Fitting a minibinder to a bacterial four-helix bundle

A phenylalanine sits on one helix of this target, a bacterial four-helix bundle protein, with a proline, an isoleucine and an alanine in the turns just before it. The starting design, a 93-residue minibinder, lays its first and third helices across this patch. All structures and binding outcomes here come from computation, not experiment.

Target sequence: MTLSIEVYRATSRFPVSERYGLTSQVRRAAVSVPSNIAEGFGREDTPDMLRFFRIARGSLFELRTQLLIARKLEFLPADDAPTELIEETDRVLQALIRSLQPDKPRPRHDKHPATTIELEVP

Starting binder: MSEEEEEEEEERERALLREILINHVVVEVAGPTLRFVSGDLSEEEYEKIVAKVVKKAVEEAKELGLDPEEVEEKALKKQRKAAESFRRAKRRS

Predicted starting complex, target first:
């Protein structure tokens, strides 16, 4: 299933008033994801690959947030195909990034000490 | 707008759509590519998945008025390069 196509379909129902606002932003993020993944695969050196995969992941998170906003504004139904495709794409991106990182410590799943966002709040 | 300017704009649109389709082939097989390079898929299984994804992109190319042979050729080339690059990166990491 093609994420960018499903995003274009989902956003076609957005109000015309959003044509240069949320609709444009969502579509830009959706195109950026596959472009940066493919660009990463075109690189010959691991740091460049990782950089593009991480850029793609950043665009994917941006897309996720924008679709959440669209759902809260009732432009989209609560369950939609683009949201499921985002989560699947993120799982693949995480696996790609992890497979290319040299020696990255793995978090312990039996205990996540206060490493949540609460540690970052002043 | 002149007739020549309209043809240039249409060609730019076709080029963009072609690039989108080709990039989506790489995205759709990214998981299978990781599994293949990691030894979790046989080459036969991997090539069947790639062929199915490319065939879908070729059908979409026809619906969009793009040259399906060009899409097929470029998608396969990009996907093979992606798999090779990823395998080399894995060996060095």
């Amino acid at each position: 299933m093609t994420l960018s196509i499903e995003v274009y379909r989902a956003t076609s129902r957005f109000p015309v008033s959003e044509r240069y606002g949320l609709t444009s932003q969502v579509r830009r993020a959706a195109v950026s994801v596959p472009s940066n993944i493919a660009e990463g695969f075109g690189r010959e050196d691991t740091p460049d690959m990782l950089r593009f995969f991480r850029i793609a992941r950043g665009s994917l998170f941006e897309l996720r947030t924008q679709l959440l906003i669209a759902r809260k504004l009732e432009f989209l139904p609560a369950d939609d195909a683009p949201t499921e495709l985002i989560e699947e794409t993120d799982r693949v991106l995480q696996a790609l990034i992890r497979s290319l990182q040299p020696d990255k410590p793995r978090p312990r799943h039996d205990k996540h000490p206060a490493t949540t966002i609460e540690l970052e709040v002043p | 707008m002149s007739e020549e300017e309209e043809e240039e704009e249409e060609e730019r649109e076709r080029a963009l759509l072609r690039e989108i389709l080709i990039n989506h082939v790489v995205v759709e097989v990214a998981g299978p590519t990781l599994r293949f390079v990691s030894g979790d898929l046989s080459e036969e299984e991997y090539e069947k998945i790639v062929a199915k994804v490319v065939k879908k992109a070729v059908e979409e190319a026809k619906e969009l008025g793009l040259d399906p042979e060009e899409v097929e050729e470029k998608a396969l080339k990009k996907q093979r390069k992606a798999a090779e690059s990823f395998r080399r990166a894995k060996r060095r990491s």

Each trial makes two substitutions in the best design so far and is compared with it. Substituted residues belong to the binder, and the residues they touch belong to the target.

Trial 1 combines A82V and F86E in the third helix. Ala82 rests against the target's Phe41, while Phe86 lies among Phe41, Leu96 and Leu100. Predicted binding is sharply reduced, and the binder cannot be placed reliably. A carboxylate probably suits that oily pocket poorly, though valine may also crowd Phe41.

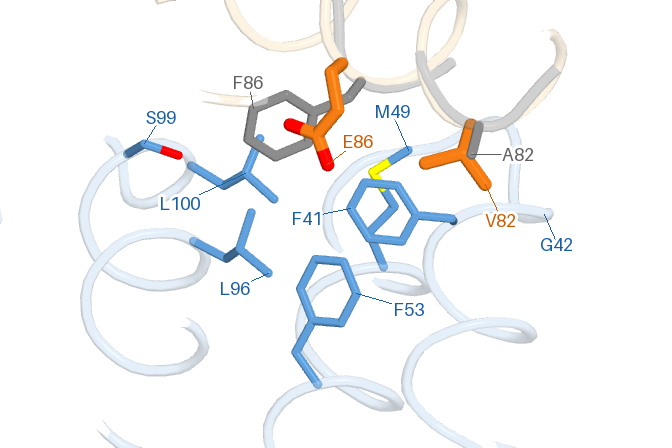
F86E and A82V near the target's Phe41, Leu96 and Leu100, with the variant laid onto the earlier pose (old side chains gray, new ones orange, target blue). These views use one predicted model apiece and draw its polar contacts as dashes; the text follows the consensus of the predictions, so the two can differ.

Trial 2 makes L34G and R92Q. Leu34, in the first helix, covers Ala95, Leu96 and Ser99, and Arg92 grazes Glu44. Predicted affinity is far lower, with no trustworthy pose. Glycine removes a hydrophobic side chain and tends to loosen helices, while glutamine gives up a positive charge near an acid. Either could matter.

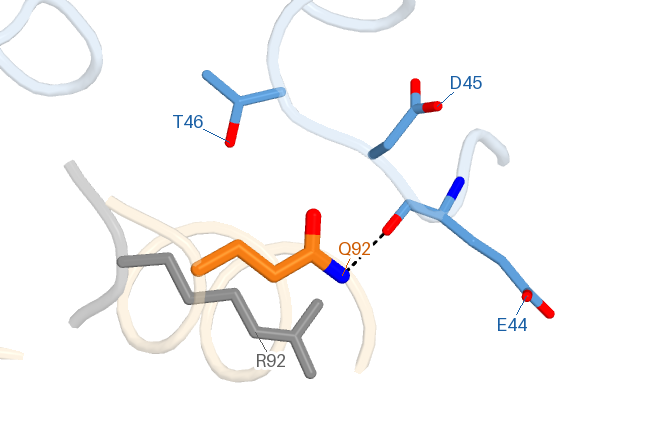
R92Q beside the target's Glu44, Asp45 and Thr46.

In trial 3, N23K and V26A alter the first helix, where Asn23 meets Pro34 and Ala38, and Val26 meets Ala38 and Phe41. Predicted binding is reduced. Lys23 hydrogen-bonds to Ser35 but leaves Ala38, and Ala26 falls short of Phe41. The new bond may not repay the lost packing.

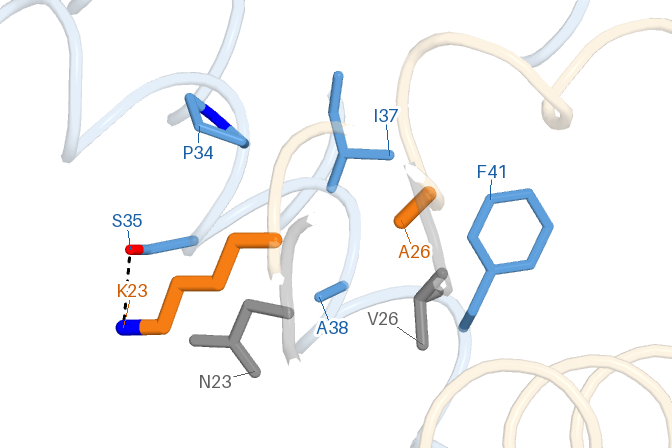
N23K and V26A with the target's Pro34, Ser35, Ala38 and Phe41.

Trial 4 pairs L34Y with R92Q, again replacing the leucine over Ala95, Leu96 and Ser99 and the arginine near Glu44. The change is computed to be very unfavorable, and the docking is uncertain. Tyrosine may be too bulky here, but R92Q, shared with trial 2, could explain both results.

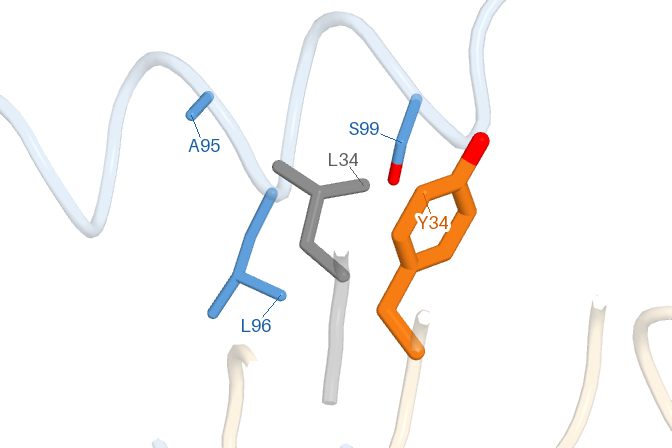
L34Y against the target's Ala95, Leu96 and Ser99.

Trial 5 introduces V26K and F86K. Both original residues touch Phe41, with Val26 also reaching Ala38 and Phe86 reaching Leu96 and Leu100. Predicted affinity drops steeply, and no dependable complex emerges. Burying two charges against nonpolar side chains is likely to be costly.

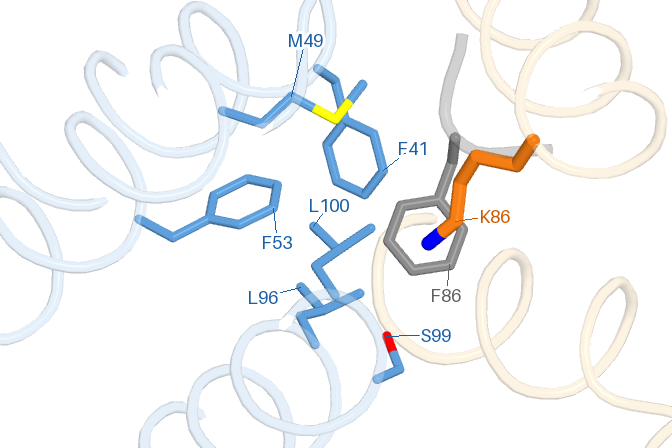
F86K near the target's Phe41, Leu96 and Leu100, with the variant laid onto the earlier pose.

Trial 6 tests N23T, at the contact with Pro34 and Ala38, and A82Q, at the contact with Phe41. Predicted binding is greatly reduced, leaving the binder's position unresolved. Glutamine may not fit where alanine did, and threonine's branched side chain is an awkward occupant of a helix.

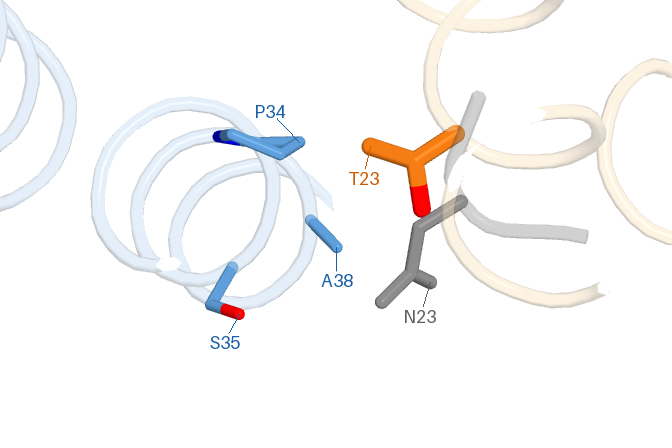
N23T beside the target's Pro34, Ser35 and Ala38.

Trial 7 moves to the binder's tail with K90E and S93N, where both old residues brush Ser99 and Leu100. Predicted affinity is lower. Glu90 finds no lasting partner, Asn93 hydrogen-bonds to Thr46 instead, and the binder's Ala89 loses Met49. The tail may sit less well turned away from Ser99 and Leu100.

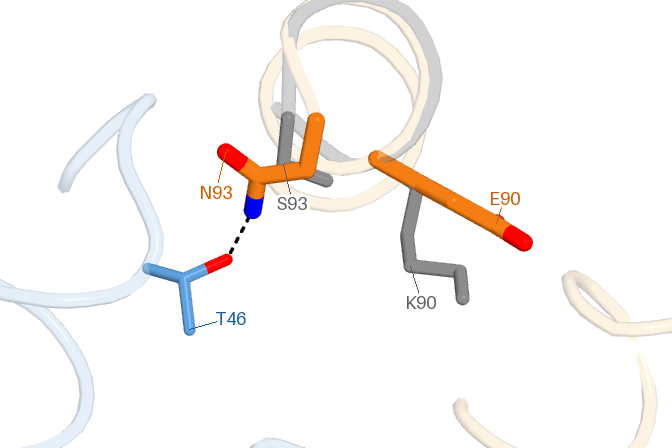
K90E and S93N with the target's Thr46, the old binder laid onto the new pose.

Trial 8 brings E28M and F86I. Glu28 lightly touches Met1 and Thr2, and Phe86 spans Phe41, Leu96 and Leu100. The pair is computed to be unfavorable. The pose shifts, Met28 meets Val121, Ile86 keeps only Phe41, and the binder's His24 loses several contacts. Isoleucine may lack the reach to bridge the pocket, though methionine could also drive the shift.

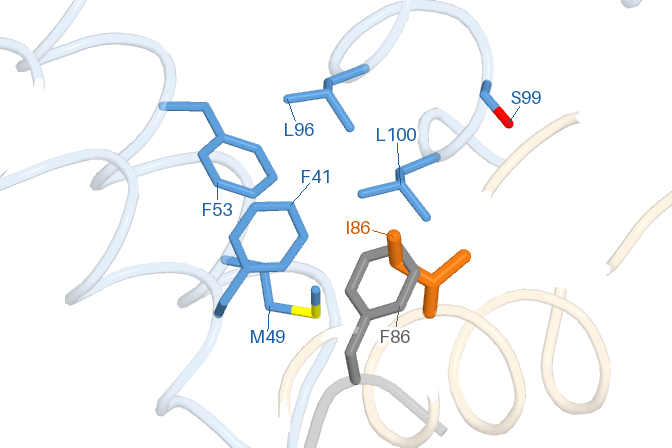
F86I with the target's Phe41, Met49, Leu96 and Leu100.

In trial 9 the substitutions are A30V and S85N. Ala30 nestles against Phe41 and Leu96, while Ser85 skims Phe41, Arg43 and Met49. Predicted binding is reduced. Val30 adds Val92 and Asn85 hydrogen-bonds to the Phe41 backbone, although the binder's His24 loses its bond to Ser4. The contacts alone do not explain the decline.

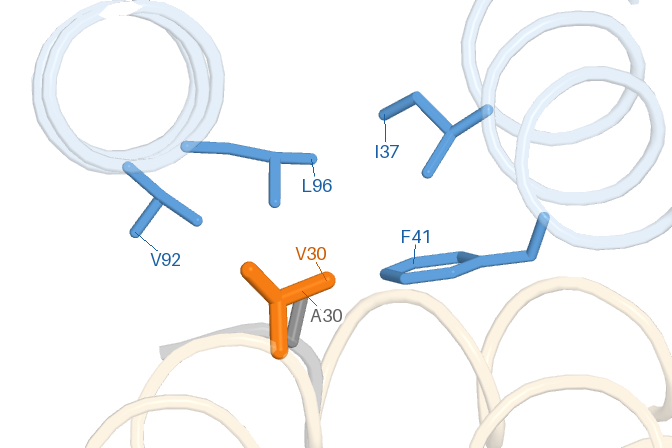
A30V among the target's Ile37, Phe41, Val92 and Leu96.

Trial 10 makes L34R and R88M, changing the leucine on Ala95, Leu96 and Ser99 and an arginine at the edge of Glu44. Predicted affinity falls. Met88 leans on Glu44, but Arg34 retains only Ser99. Uncovering the two nonpolar residues is a plausible cost, as is losing the charge near Glu44.

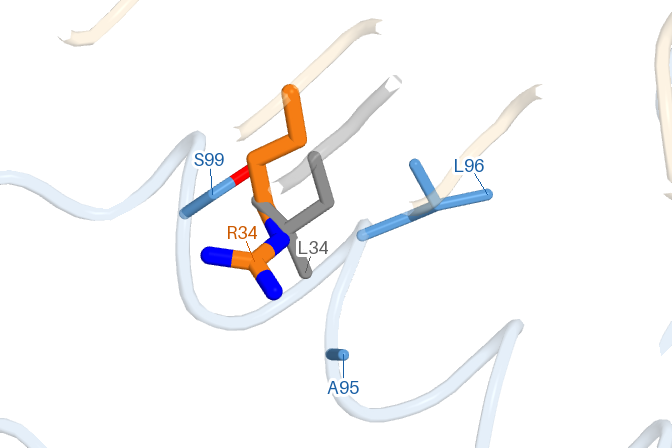
L34R by the target's Ala95, Leu96 and Ser99.

Trial 11 joins I20A to S85N. Ile20 has no persistent target contact, and Ser85 only skims Phe41, Arg43 and Met49. Predicted binding is improved, and this becomes the best design so far. Ala20 sits near Ser4 and Pro34. As in trial 9, Asn85 bonds to the Phe41 backbone and the binder's Lys90 to the Ser99 backbone. The opposite outcomes suggest that Val30 crowded the interface, that Ala20 lets it settle, or both.

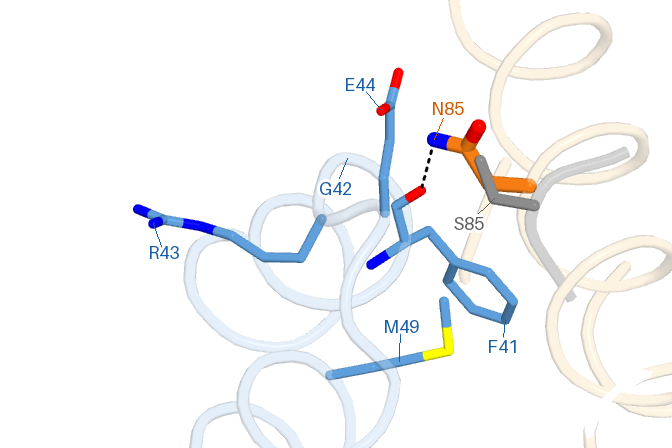
S85N beside the target's Phe41, Gly42, Arg43 and Glu44.

Trial 12 tries E60D and F86L. Glu60, in the second helix, hydrogen-bonds to Thr2, and Phe86 now contacts Phe41, Met49, Leu96 and Leu100. Predicted binding is essentially unchanged, so neither substitution is kept. The shorter Asp60 loses the bond, while Leu86 holds Phe41 and Leu100. Leucine seems to bridge enough of the pocket.

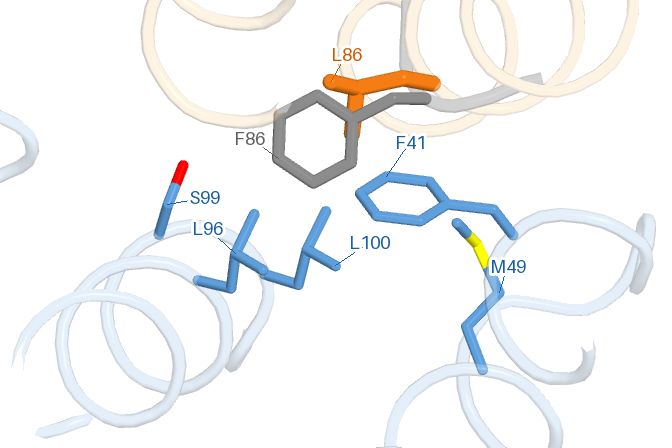
F86L among the target's Phe41, Met49, Leu96 and Leu100.

Trial 13 applies A82T, against Phe41, and R88Q, near Glu44. Predicted affinity is much lower. Thr82 still touches Phe41, but Gln88 has no regular partner, and the binder's Phe86 and Lys90 lose Leu96 and the Ser99 bond, respectively. A larger residue at 82 may lever the third helix away, consistent with trials 1 and 6, though none isolates it.

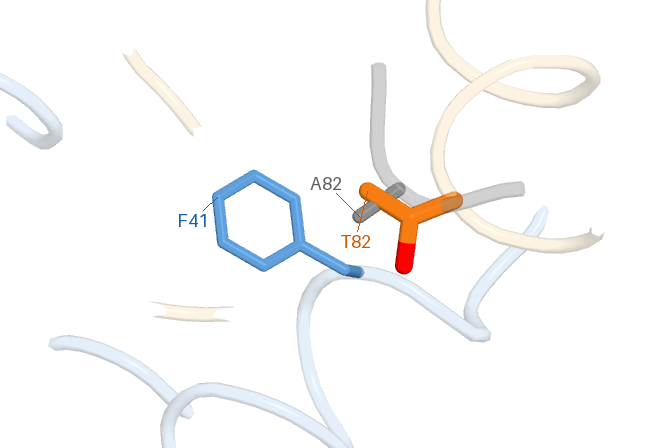
A82T next to the target's Phe41.

Trial 14 combines N85V and R88S, replacing the asparagine bonded to the Phe41 backbone and the arginine near Glu44. The result is computed to be strongly unfavorable. Val85 makes only glancing contacts, Ser88 makes none that last, and the binder's Lys90 again releases Ser99. Valine's side chain cannot hydrogen-bond, and losing the arginine may add to the cost.

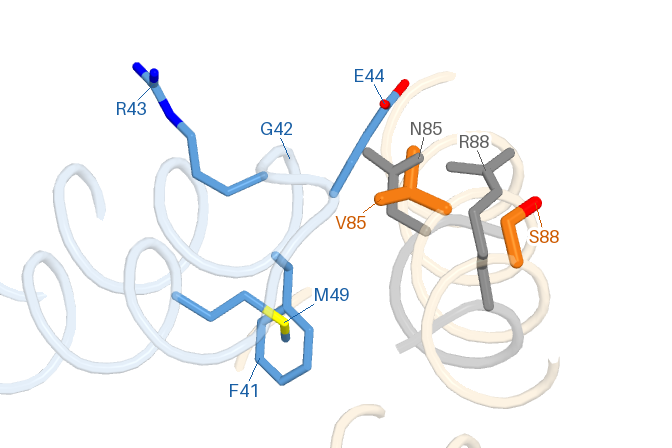
N85V and R88S near the target's Phe41, Arg43 and Glu44.

Trial 15 makes L34M and S93Q. Leu34 currently lies on Ala95 and Ser99, and Ser93 hovers by Ser99, Leu100 and Pro102. Predicted affinity is higher, and both substitutions are carried forward. Met34 covers Ala95 and Leu96, while Gln93 rests on Leu100 and bonds to the backbone of Ser99, Leu100 and Gln101. Flexible methionine may mold to the surface, and glutamine may cap the target helix, whose end leaves backbone groups unpaired.

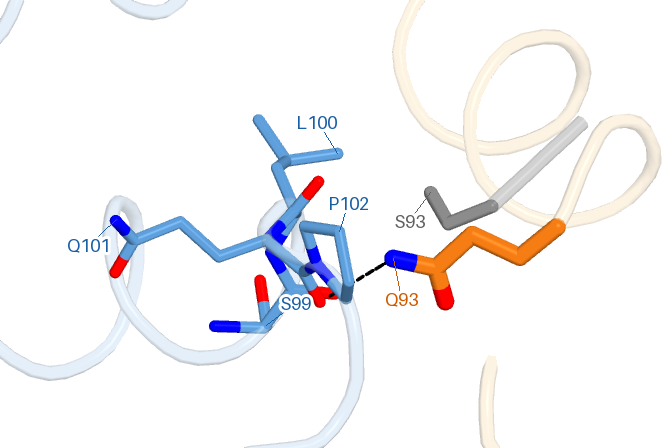
S93Q with the target's Ser99, Leu100, Gln101 and Pro102.

Trial 16 tests V27A and M34A. Val27 sits on Pro34 and Ile37, and Met34 on Ala95 and Leu96. Predicted binding is reduced by a wide margin. Ala27 keeps both neighbors with less side chain, but Ala34 scarcely reaches Leu96. Thinner hydrophobic packing at both sites is the likely reason.

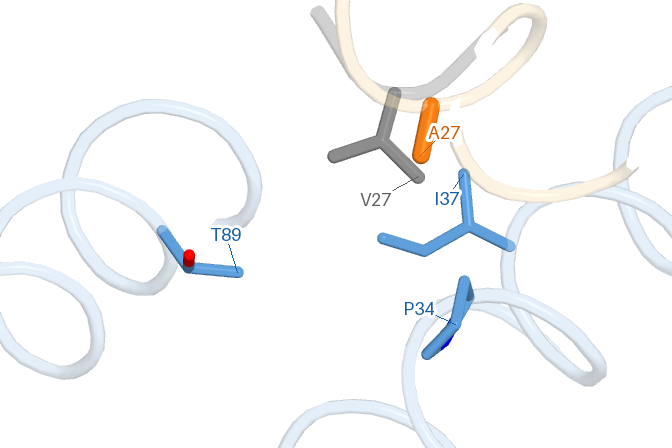
V27A facing the target's Pro34, Ile37 and Thr89.

Trial 17 pairs H24S with E28K. His24 touches Thr2 and Pro34 and bonds to the Leu3 backbone, while Glu28 bonds to the Met1 backbone. Predicted binding is improved, and the pair is kept. Ser24 makes only faint contacts, and Lys28 lies along Thr2 and hydrogen-bonds to it. Less bulk at 24 may let the helix settle, or lysine may better suit this end of the target.

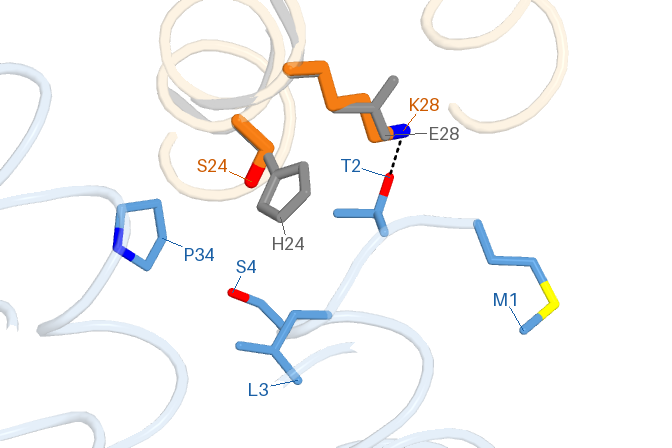
H24S and E28K with the target's Met1, Thr2, Leu3, Ser4 and Pro34.

That design is the best overall. It carries I20A, H24S, E28K, L34M, S85N and S93Q, and has a confidently modelled interface and much higher predicted affinity than the start.

Final binder: MSEEEEEEEEERERALLREALINSVVVKVAGPTMRFVSGDLSEEEYEKIVAKVVKKAVEEAKELGLDPEEVEEKALKKQRKAAENFRRAKRRQ

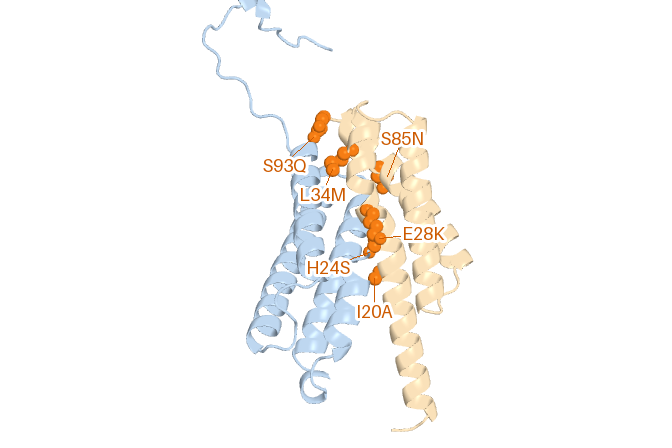
The final complex, with the target pale blue, the binder pale orange and side chains that differ from the start as orange spheres.

The predictions favor a close nonpolar fit around the target's Phe41, extending to Pro34, Ile37, Leu96 and Leu100. On the binder, that means valines at 26 and 27, small alanines at 30 and 82, methionine or leucine at 34, and phenylalanine or leucine at 86, with Asn23 over Pro34 and Ala38.

At the rim, they favor polar side chains that reach the target's backbone: Asn85 to Phe41, Lys90 to Ser99, Arg92 to Glu44, and Gln93 to Ser99 and Leu100. Near the target's N terminus, the favored design has small residues at binder positions 20 and 24 and lysine at 28.

The predictions argue against charges at binder positions 26, 34 and 86, extra bulk at 30 and 82, trimming 26, 27 or 34, and removing the arginines at 88 and 92. Because substitutions came in pairs, each of these preferences remains an inference.